# Design review: a minibinder for a PepSY domain-containing protein from Clostridium

## The starting design and how it sits

The target is a PepSY domain-containing protein from Clostridium, and the sequence used here may be one domain of it. The binder is a 91-residue minibinder with two helices near its start, joined by a loop, and strands further along.

Everything below, structures and outcomes alike, is a computer prediction; no assay has tested whether any of these designs binds.

Target sequence: MNNKQTPIRNIGGATEEQGKIISVDQAKEIALKHANLTSDQVTFGKSELDFDDGIQKYYIEFYYNNREHSFEIDANTGKVLANEKD

Starting binder sequence: MSRLIRALRRLLRRPERKPKVKGPAEDLPASVRFRAKRALRAAEREYGDDGRITVLIARGNTLDIRYETRNYRLAYHITKKSVRVRRRRKQ

The two are predicted to dock like this:
Amino acid sequence: MNNKQTPIRNIGGATEEQGKIISVDQAKEIALKHANLTSDQVTFGKSELDFDDGIQKYYIEFYYNNREHSFEIDANTGKVLANEKD
Amino acid sequence: MSRLIRALRRLLRRPERKPKVKGPAEDLPASVRFRAKRALRAAEREYGDDGRITVLIARGNTLDIRYETRNYRLAYHITKKSVRVRRRRKQ
Repeated sequence: MNNKQTPIRNIGGATEEQGKIISVDQAKEIALKHANLTSDQVTFGKSELDFDDGIQKYYIEFYYNNREHSFEIDANTGKVLANEKD
Repeated sequence: MSRLIRALRRLLRRPERKPKVKGPAEDLPASVRFRAKRALRAAEREYGDDGRITVLIARGNTLDIRYETRNYRLAYHITKKSVRVRRRRKQ
């Protein structure tokens, strides 16, 4: 049994064993993967981490072909909670 | 033009006359910007795709949006934690 902390989930993009949240770079990679793009295809906008709706969230924005892609990502699990394309 | 304003207009799927815009919308927190996008998409689903943004005012960490449909005027007040909407029937 490998428990680093109670109910912690180890998912793709997960943080170090002692950390509680993923890094902003991991969040950016999750957003890129969700959009099926690579970092050299986009220009990142603001990336913010904030507490919202009772959870830590990353807000990731990037631009591809003059369209804004925006993502809300659970900072603990790496789950994409919402995404929008303009 | 502000990236937020462009994104909001594209979400509505209709060409819009230019809204009256005040304040630094690009400096709004992401939570406010994302709530705005979600609120207007929901309004389009509820009131149809014939609405338009008439006013956008960014102040500090808040955004006020006036959105007009055929039969209603909607006034949104959006903060980092909430979206409040007031609906008034057009005369």

The binder is rich in Arg and Lys, while the target carries many Asp and Glu residues, so attraction between opposite charges is plausible from the outset. Charge alone does not fix a position, though, and the model gives no trustworthy placement of the starting design on the target. Its contacts therefore cannot be read residue by residue. Each step below makes one or more replacements in the parent sequence, meaning the best-ranked design so far.

## Step 1: P29A and R35G

Pro29 ends the loop between the two helices, and Arg35 lies in helix 2. P29A swaps a rigid residue for a small one, and R35G removes a long, charged side chain. Neither old residue has a contact that can be trusted, because the parent sequence has no reliable placement.

The predicted effect on the binder's hold on the target is neither tighter nor looser. The variant is not placed reliably either, so the contacts do not explain the result. The starting design remains the parent sequence, with Pro29 and Arg35 in place.

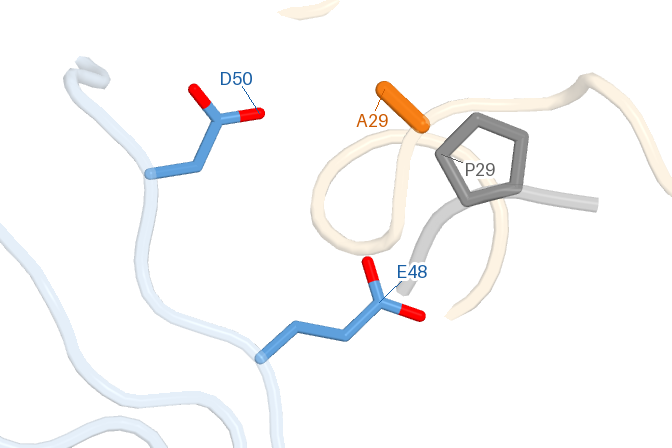
Close-up of P29A, with the old side chain in gray, the new one in orange and the target's Glu48 and Asp50 in blue. These views use one predicted model apiece and draw its polar contacts as dashes; some don't hold up in repeat predictions, and the text doesn't count them.

## Step 2: A30K

Ala30 is at the beginning of helix 2, just after the loop. A30K replaces its small, nonpolar side chain with a long, positively charged one. Ala30 has no dependable contact in the parent sequence.

With A30K, the binder likely ranks below the parent sequence. There is still no reliable placement, so no contact accounts for the drop. The replacement is not carried forward.

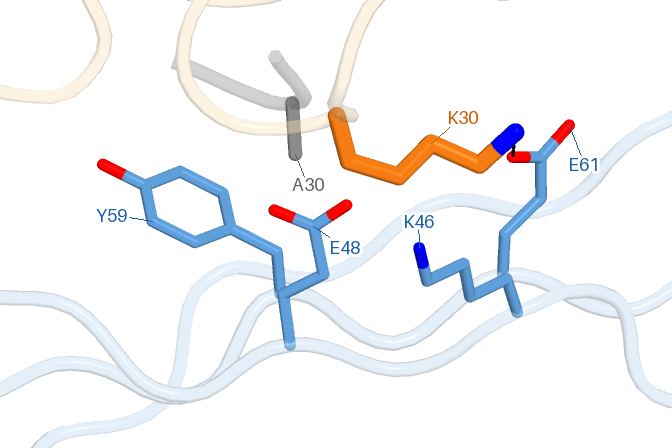
Close-up of A30K, with the target's Lys46, Glu48, Tyr59 and Glu61.

## Step 3: S31V

Ser31 is the next residue along helix 2. S31V exchanges a small polar side chain for a branched, nonpolar one. As before, the old residue has no contact that can be trusted.

As a result of S31V, predicted affinity increases. The binder now has a readable placement, in which Val31 lies against the target's Asp52 and Tyr59. A likely reason is that a nonpolar side chain suits the ring of Tyr59 better than a serine does. S31V joins the parent sequence.

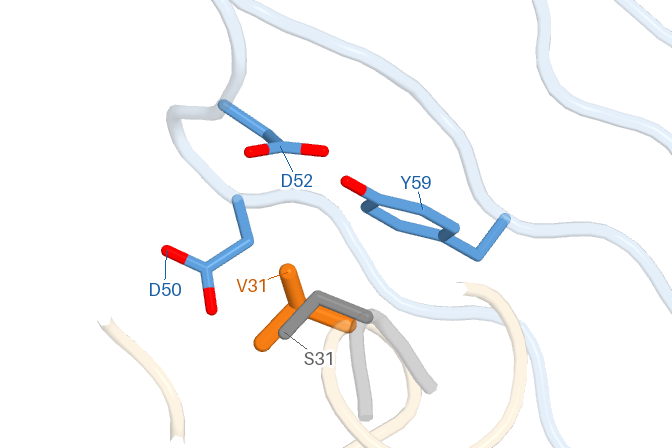
Close-up of S31V, with the target's Asp50, Asp52 and Tyr59.

## Step 4: A30L

The replacement returns to position 30, this time with a larger nonpolar side chain. In the parent sequence, Ala30 rests against the target's Glu48 and Tyr59, and its backbone hydrogen-bonds to Glu48.

In the A30L variant, the modelled interaction with the target is strengthened. Leu30 keeps the backbone hydrogen bond and the contacts with Glu48 and Tyr59, and it also reaches Lys46. Elsewhere, Val31 now touches Asp50 and the binder's Arg38 forms a salt bridge with Asp52. In exchange, Arg33 loses its salt bridge with Glu48, and Lys37 loses its salt bridges with Glu61 and Glu68. The gain probably comes from the larger nonpolar surface that Leu offers. A30L is kept.

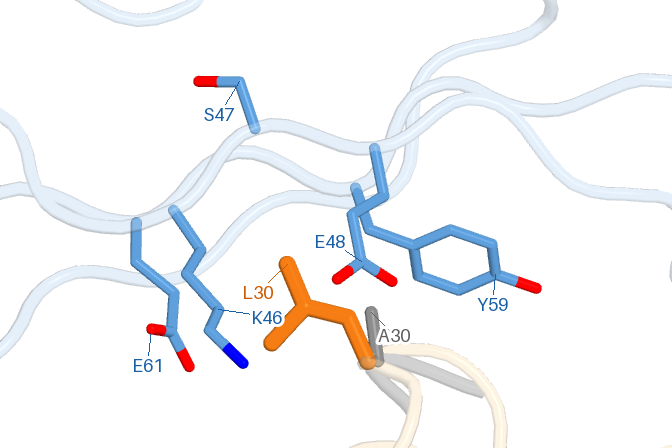
Close-up of A30L, with the target's Lys46, Ser47, Glu48, Tyr59 and Glu61.

## Step 5: A7V, L28M and L30Y

A7V enlarges a small residue in helix 1 that only grazes the target's Glu68 and Asp86. L28M changes a loop residue that lightly touches Lys46. L30Y puts an aromatic, partly polar side chain where Leu30 lies against Lys46, Glu48 and Tyr59 and its backbone hydrogen-bonds to Glu48.

The predicted effect on the binder's hold on the target is much looser. The model no longer places the binder dependably, so no new contacts can be read. Disturbing Leu30, the best-connected of the three, may contribute, but the replacements arrive together and cannot be separated. None is carried forward.

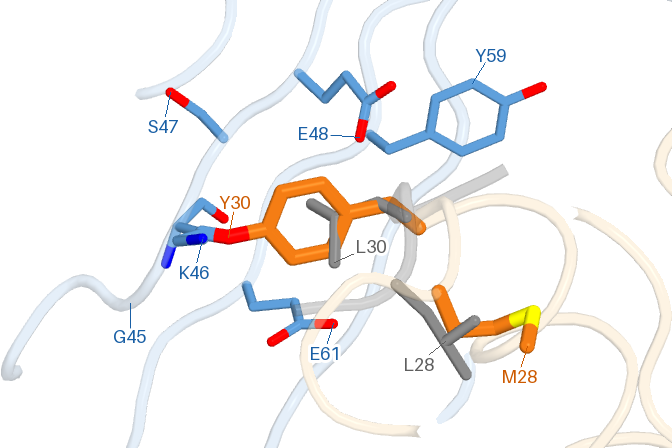
Close-up of L30Y and L28M, with the target's Gly45, Lys46, Ser47, Glu48, Tyr59 and Glu61.

## Step 6: E26D and K37L

E26D shortens an acidic residue in the loop before helix 2, where the backbone of Glu26 hydrogen-bonds to the target's Lys46. K37L turns a charged residue in helix 2 into a nonpolar one; Lys37 hydrogen-bonds to Ser70.

With E26D and K37L, the binder likely ranks above the parent sequence. Asp26 keeps the backbone hydrogen bond to Lys46. Leu37 gives up the bond to Ser70 and rests against Glu84 instead. Away from the edited positions, the binder's Arg3 gains contact and a salt bridge with Glu68, while Phe34 gains Ala82 and loses Glu61. The new salt bridge at Arg3 is a plausible source of the gain, though neither replacement can be credited alone. Both join the parent sequence.

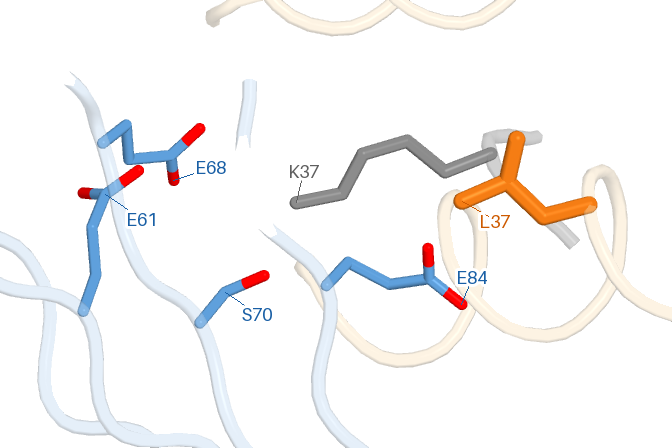
Close-up of K37L, with the target's Glu61, Glu68, Ser70 and Glu84.

## Step 7: L30V, R38K, R41L and K80R

L30V trims the side chain that meets Lys46, Glu48 and Tyr59, at a residue whose backbone also bonds to Glu48. R38K exchanges one basic residue for another in helix 2; Arg38 forms salt bridges with the target's Asp52 and Glu72, though it sits near the like charge of Lys57. R41L removes a positive charge that pairs with Glu84. K80R keeps the charge on a loop residue that forms a salt bridge with Asp50.

As a result of these replacements, predicted affinity falls sharply. The binder's placement is no longer dependable, so the new side chains have no readable contacts. Losing the charge at position 41 may matter, since Leu cannot pair with Glu84, but the step does not isolate it. The parent sequence is unchanged.

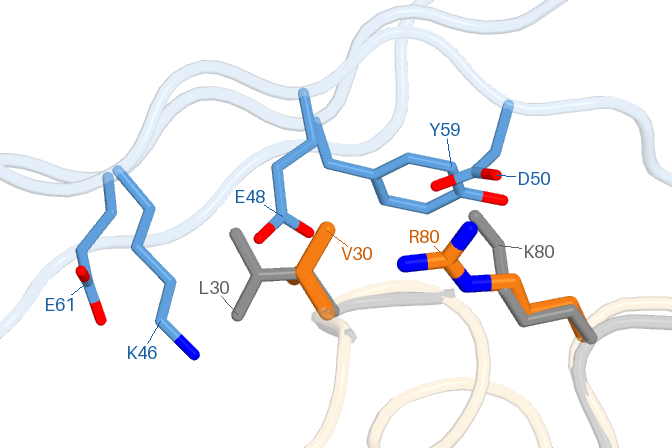
Close-up of L30V and K80R, laid onto the pose of the parent sequence, with the target's Lys46, Glu48, Asp50, Tyr59 and Glu61.

## Step 8: R3K

Arg3 is near the start of helix 1. It forms salt bridges with the target's Glu61 and Glu68, hydrogen-bonds to Tyr63, and lies against Tyr63 and Glu68. R3K keeps the positive charge on a different side chain.

In the R3K variant, the modelled interaction with the target is badly weakened. The placement becomes unreliable and the old contacts can no longer be traced. Since Lys could also pair with these acids, charge does not explain the loss. Arg3 stays.

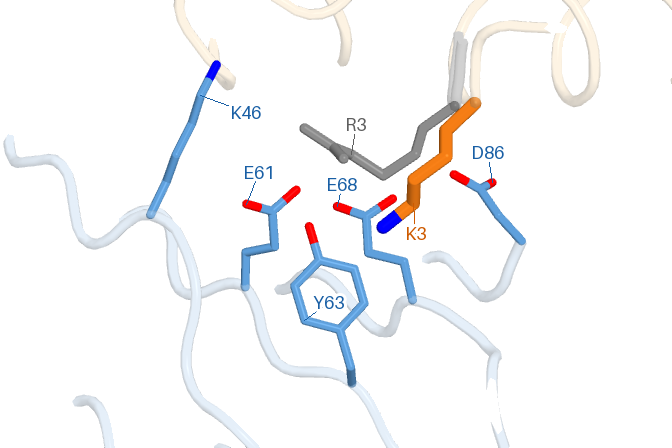
Close-up of R3K, laid onto the pose of the parent sequence, with the target's Lys46, Glu61, Tyr63, Glu68 and Asp86.

## Step 9: R38K

Here R38K stands alone. Arg38 in helix 2 still forms salt bridges with Asp52 and Glu72 of the target, with Lys57 close by.

The predicted effect on the binder's hold on the target is much looser. Again the model loses a dependable placement. The positive charge is retained, so simple charge pairing does not account for the result. Arg38 stays in the parent sequence.

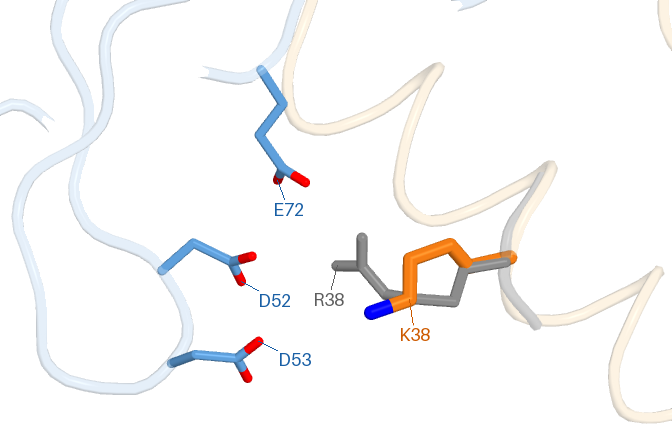
Close-up of R38K, laid onto the pose of the parent sequence, with the target's Asp52, Asp53 and Glu72.

## Step 10: R3K, I5L and D64N

R3K appears again, now with company. Arg3 still has its salt bridges with Glu61 and Glu68 and its contacts with Tyr63. I5L exchanges one nonpolar residue for another in helix 1, and D64N removes a negative charge from a strand. Neither Ile5 nor Asp64 has a lasting contact with the target.

With these replacements together, the binder likely ranks above the parent sequence. Lys3 keeps its hydrogen bond to Tyr63 and still lies against Tyr63 and Glu68, but the salt bridges are gone. Leu5 and Asn64 remain clear of the target. The contacts do not explain the gain, and R3K alone does much worse in the prediction, so the credit belongs to the combination. All the replacements are carried forward.

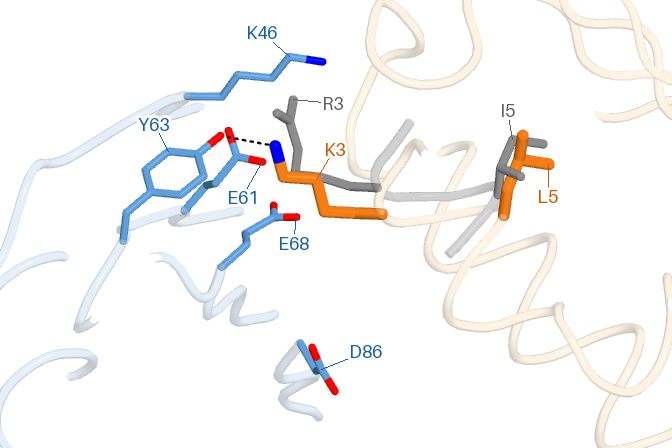
Close-up of R3K and I5L, with the target's Lys46, Glu61, Tyr63, Glu68 and Asp86.

## Step 11: L28Y, V31A, F34K and R38K

L28Y places an aromatic residue in the loop, where the backbone of Leu28 hydrogen-bonds to Lys46. V31A shrinks the side chain that meets Asp50, Asp52 and Tyr59. F34K puts a charge in helix 2 where Phe34 lies against Tyr59, Ser70, Phe71, Glu72, Ala82 and Glu84. R38K again alters the partner of Asp52 and Glu72.

As a result of these replacements, predicted affinity falls sharply. No reliable placement survives, so there are no new contacts to describe. Exchanging the aromatic Phe34 for a charged Lys is a likely contributor, because its surroundings include Tyr59, Phe71 and Ala82, but the effects are not separable. None is kept.

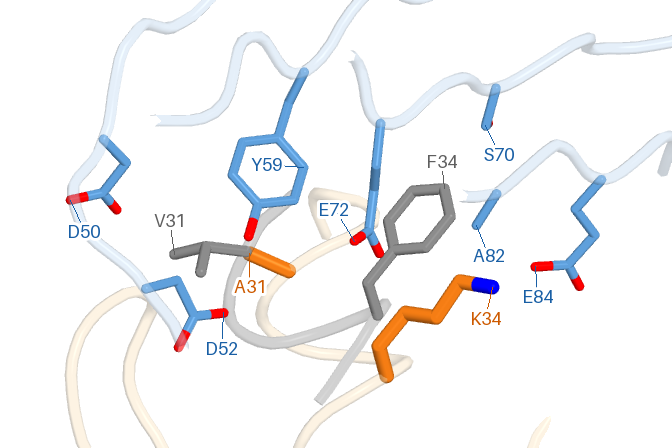
Close-up of F34K and V31A, with the target's Asp50, Asp52, Tyr59, Ser70, Glu72, Ala82 and Glu84.

## Step 12: L28M

L28M is now made by itself. Leu28 is in the loop before helix 2, and its backbone hydrogen-bonds to the target's Lys46.

In the L28M variant, the modelled interaction with the target is weakened. Met28 makes the same backbone hydrogen bond, so the contacts do not show why. Leu28 stays.

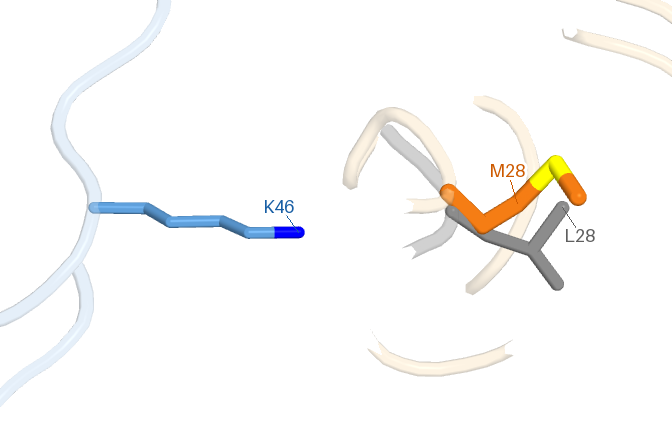
Close-up of L28M, with the target's Lys46.

## Step 13: E16Q, K18P, R38K and Y76F

E16Q and K18P each remove a charge from the loop after helix 1, and Y76F removes a hydroxyl from a strand residue. Glu16, Lys18 and Tyr76 have no lasting contact with the target. R38K changes the helix 2 residue that forms salt bridges with Asp52 and Glu72 near Lys57.

The predicted effect on the binder's hold on the target is tighter. Lys38 retains both salt bridges and adds one with Asp53, still close to Lys57. The binder's Arg10 gains a hydrogen bond to the backbone of Lys85, while Lys3 no longer lies against Tyr63. The extra pairing with Asp53 may help, but R38K alone fares far worse in an earlier parent sequence, so it cannot be credited by itself. All the replacements join the parent sequence.

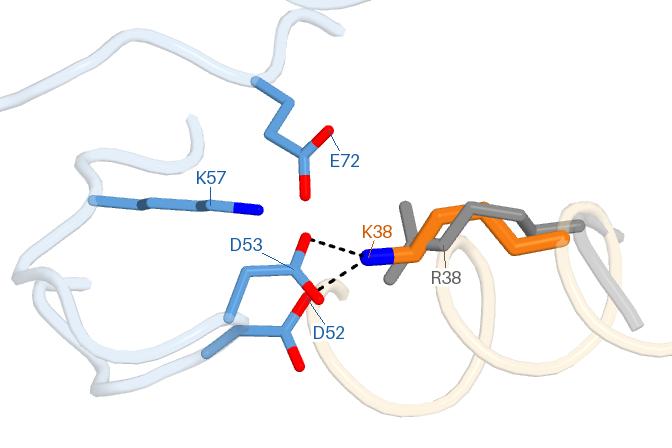
Close-up of R38K, with the target's Asp52, Asp53, Lys57 and Glu72.

## Step 14: R35E

Arg35 in helix 2 hydrogen-bonds to the backbone of the target's Phe51, and it both touches and forms a salt bridge with Asp52. R35E reverses its charge.

With R35E, the binder likely ranks far below the parent sequence. The placement is no longer trustworthy. The probable reason is repulsion: Glu35 would bring a negative charge towards Asp52, where a positive one had been attracted. Arg35 stays.

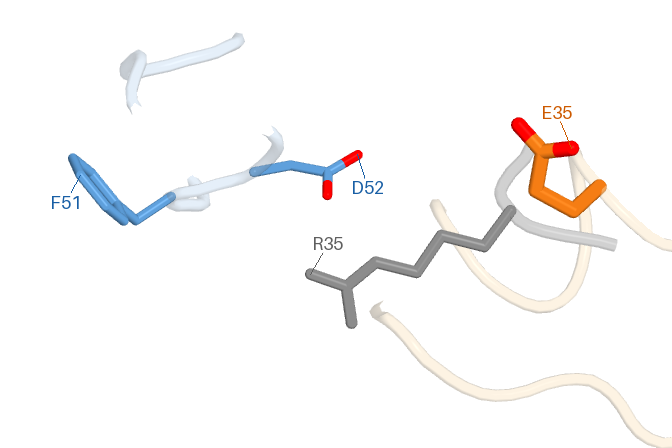
Close-up of R35E, with the target's Phe51 and Asp52.

## Step 15: E44M

Glu44 is further along helix 2 and has no lasting contact with the target. E44M replaces its charge with a nonpolar side chain.

As a result of E44M, predicted affinity holds. Met44 does not meet the target either, which fits the absence of a visible effect. The parent sequence keeps Glu44.

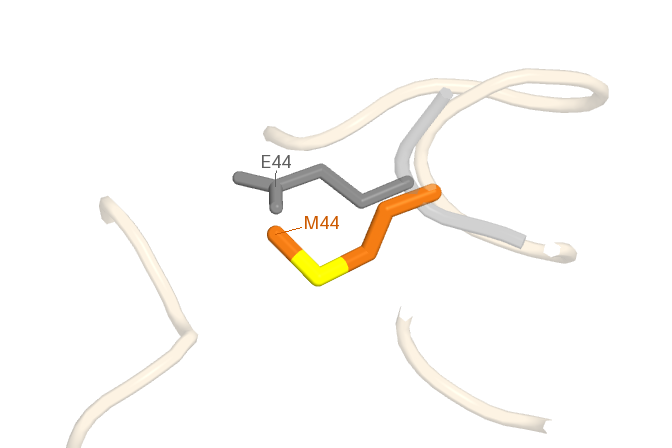
Close-up of E44M, where no target residue is close enough to be drawn.

## Step 16: R6N and K38A

Arg6 in helix 1 forms a salt bridge with the target's Asp86, and R6N makes that position neutral. K38A removes the charged side chain that pairs with Asp52, Asp53 and Glu72.

In this variant, the modelled interaction with the target is badly weakened, and the binder loses its dependable placement. Neither Asn nor Ala can form the salt bridges of the residues they replace, which is a likely reason, although the two losses are not separated. Arg6 and Lys38 stay.

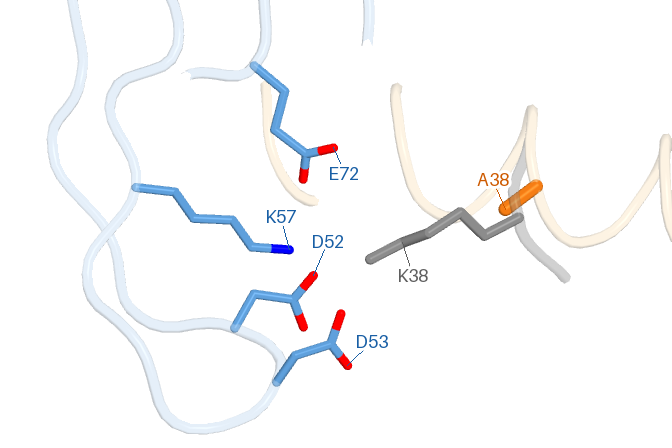
Close-up of K38A, with the target's Asp52, Asp53, Lys57 and Glu72.

## Step 17: R6Y

R6Y changes Arg6 alone, putting an aromatic residue where the basic one forms its salt bridge with Asp86.

The predicted effect on the binder's hold on the target is much looser. Tyr6 makes only slight contact with Asp86. Tyr has no positive charge to pair with that acid, which probably explains much of the loss. Arg6 stays.

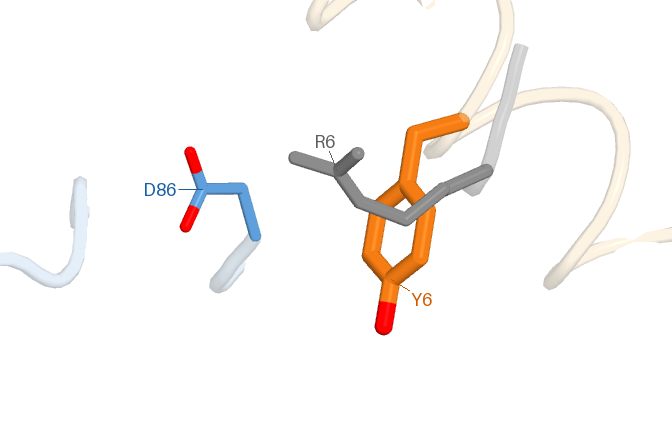
Close-up of R6Y, with the target's Asp86.

## Step 18: K3H, D27E, L30R and R33Q

K3H changes the helix 1 residue that touches Glu68 and Asp86 and forms a salt bridge with Glu68. D27E lengthens a loop residue that only brushes Lys46. L30R puts a charge where Leu30 lies against Lys46 and Tyr59 and its backbone bonds to Glu48. R33Q removes the charge that pairs with Glu68, although Arg33 also sits near the like charge of Lys46.

With these replacements, the binder likely ranks far below the parent sequence. Its placement is lost, leaving no new contacts to read. Weaker pairing with Glu68 is one plausible cause, but nothing here isolates it. None is carried forward.

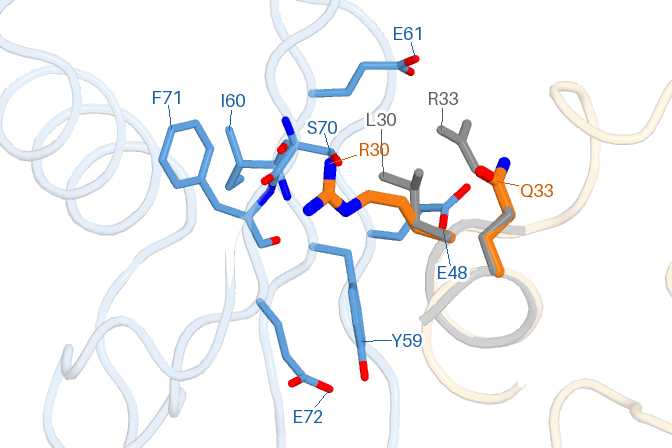
Close-up of L30R and R33Q, laid onto the pose of the parent sequence, with the target's Glu48, Tyr59, Ile60, Glu61, Ser70, Phe71 and Glu72.

## Step 19: R10Y, D27A and F34Y

R10Y replaces the helix 1 residue whose side chain hydrogen-bonds to the backbone of Lys85. D27A shortens the loop residue beside Lys46. F34Y adds a hydroxyl to the ring that lies against Tyr59, Ser70, Phe71, Glu72, Ala82 and Glu84.

As a result of these replacements, predicted affinity falls sharply, and the model again gives no reliable placement. The added polarity at position 34 may suit its largely nonpolar neighbors poorly, but the step does not separate it from the other changes. The parent sequence stands.

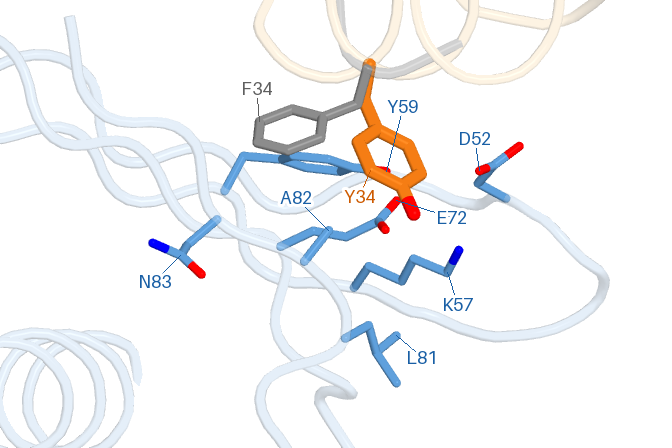
Close-up of F34Y, laid onto the pose of the parent sequence, with the target's Asp52, Lys57, Tyr59, Glu72, Leu81, Ala82 and Asn83.

## The final design

The best-ranked design is the parent sequence that emerges from step 13. It carries R3K, I5L, E16Q, K18P, E26D, A30L, S31V, K37L, R38K, D64N and Y76F, and it is predicted to bind far better than the starting design.

Final binder sequence: MSKLLRALRRLLRRPQRPPKVKGPADDLPLVVRFRALKALRAAEREYGDDGRITVLIARGNTLNIRYETRNYRLAFHITKKSVRVRRRRKQ

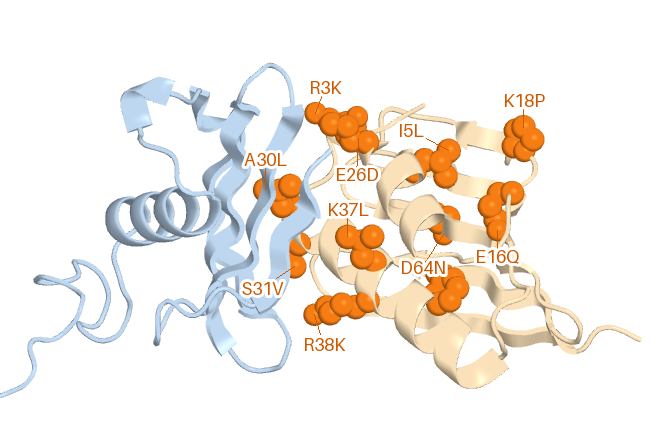
The whole final complex, with the target in pale blue, the binder in pale orange and the side chains that differ from the start shown as orange spheres.

## What this target wants from a binder

The predictions favor a nonpolar patch on helix 2 surrounded by positive charges. Leu30, Val31 and Phe34 form the patch, with Tyr59 as their shared neighbor on the target. The gains from A30L and S31V are the clearest evidence, since each is made alone. At position 30, Lys ranks lower in the starting design, while Tyr, Val and Arg appear only in groups that do far worse. Phe34 is best kept: Lys and Tyr there both belong to much weaker variants, though neither is tested alone.

Around the patch, basic side chains face the target's acids. Arg6 pairs with Asp86, and losing its charge to Tyr is predicted to be costly. Arg35 pairs with Asp52, where an acidic replacement is strongly disfavored. R35G makes no difference in the starting design, but no reliable interface exists there to be disturbed. Arg33 and Lys80 pair with Glu68 and Asp50, and Arg10 bonds to the backbone of Lys85; these are worth keeping, though their roles are not isolated.

Positions 3 and 38 need more caution. Both favor a basic residue, but Arg to Lys is predicted to be harmful alone and appears in a better design only alongside other replacements. Such a swap is best judged in the sequence where it will be used.

In the loop before helix 2, the backbones of Asp26 and Leu28 bond to Lys46. Leu28 is preferable to Met, for reasons the contacts do not reveal. Leu37 rests against Glu84 in the final design, but its benefit is not separated from that of E26D.

The predictions advise against putting acids opposite the target's Asp52, neutralizing Arg6, or adding charge or polarity to the nonpolar patch. Changes away from the interface may be tolerated, as E44M is, but they carry no promise of improvement.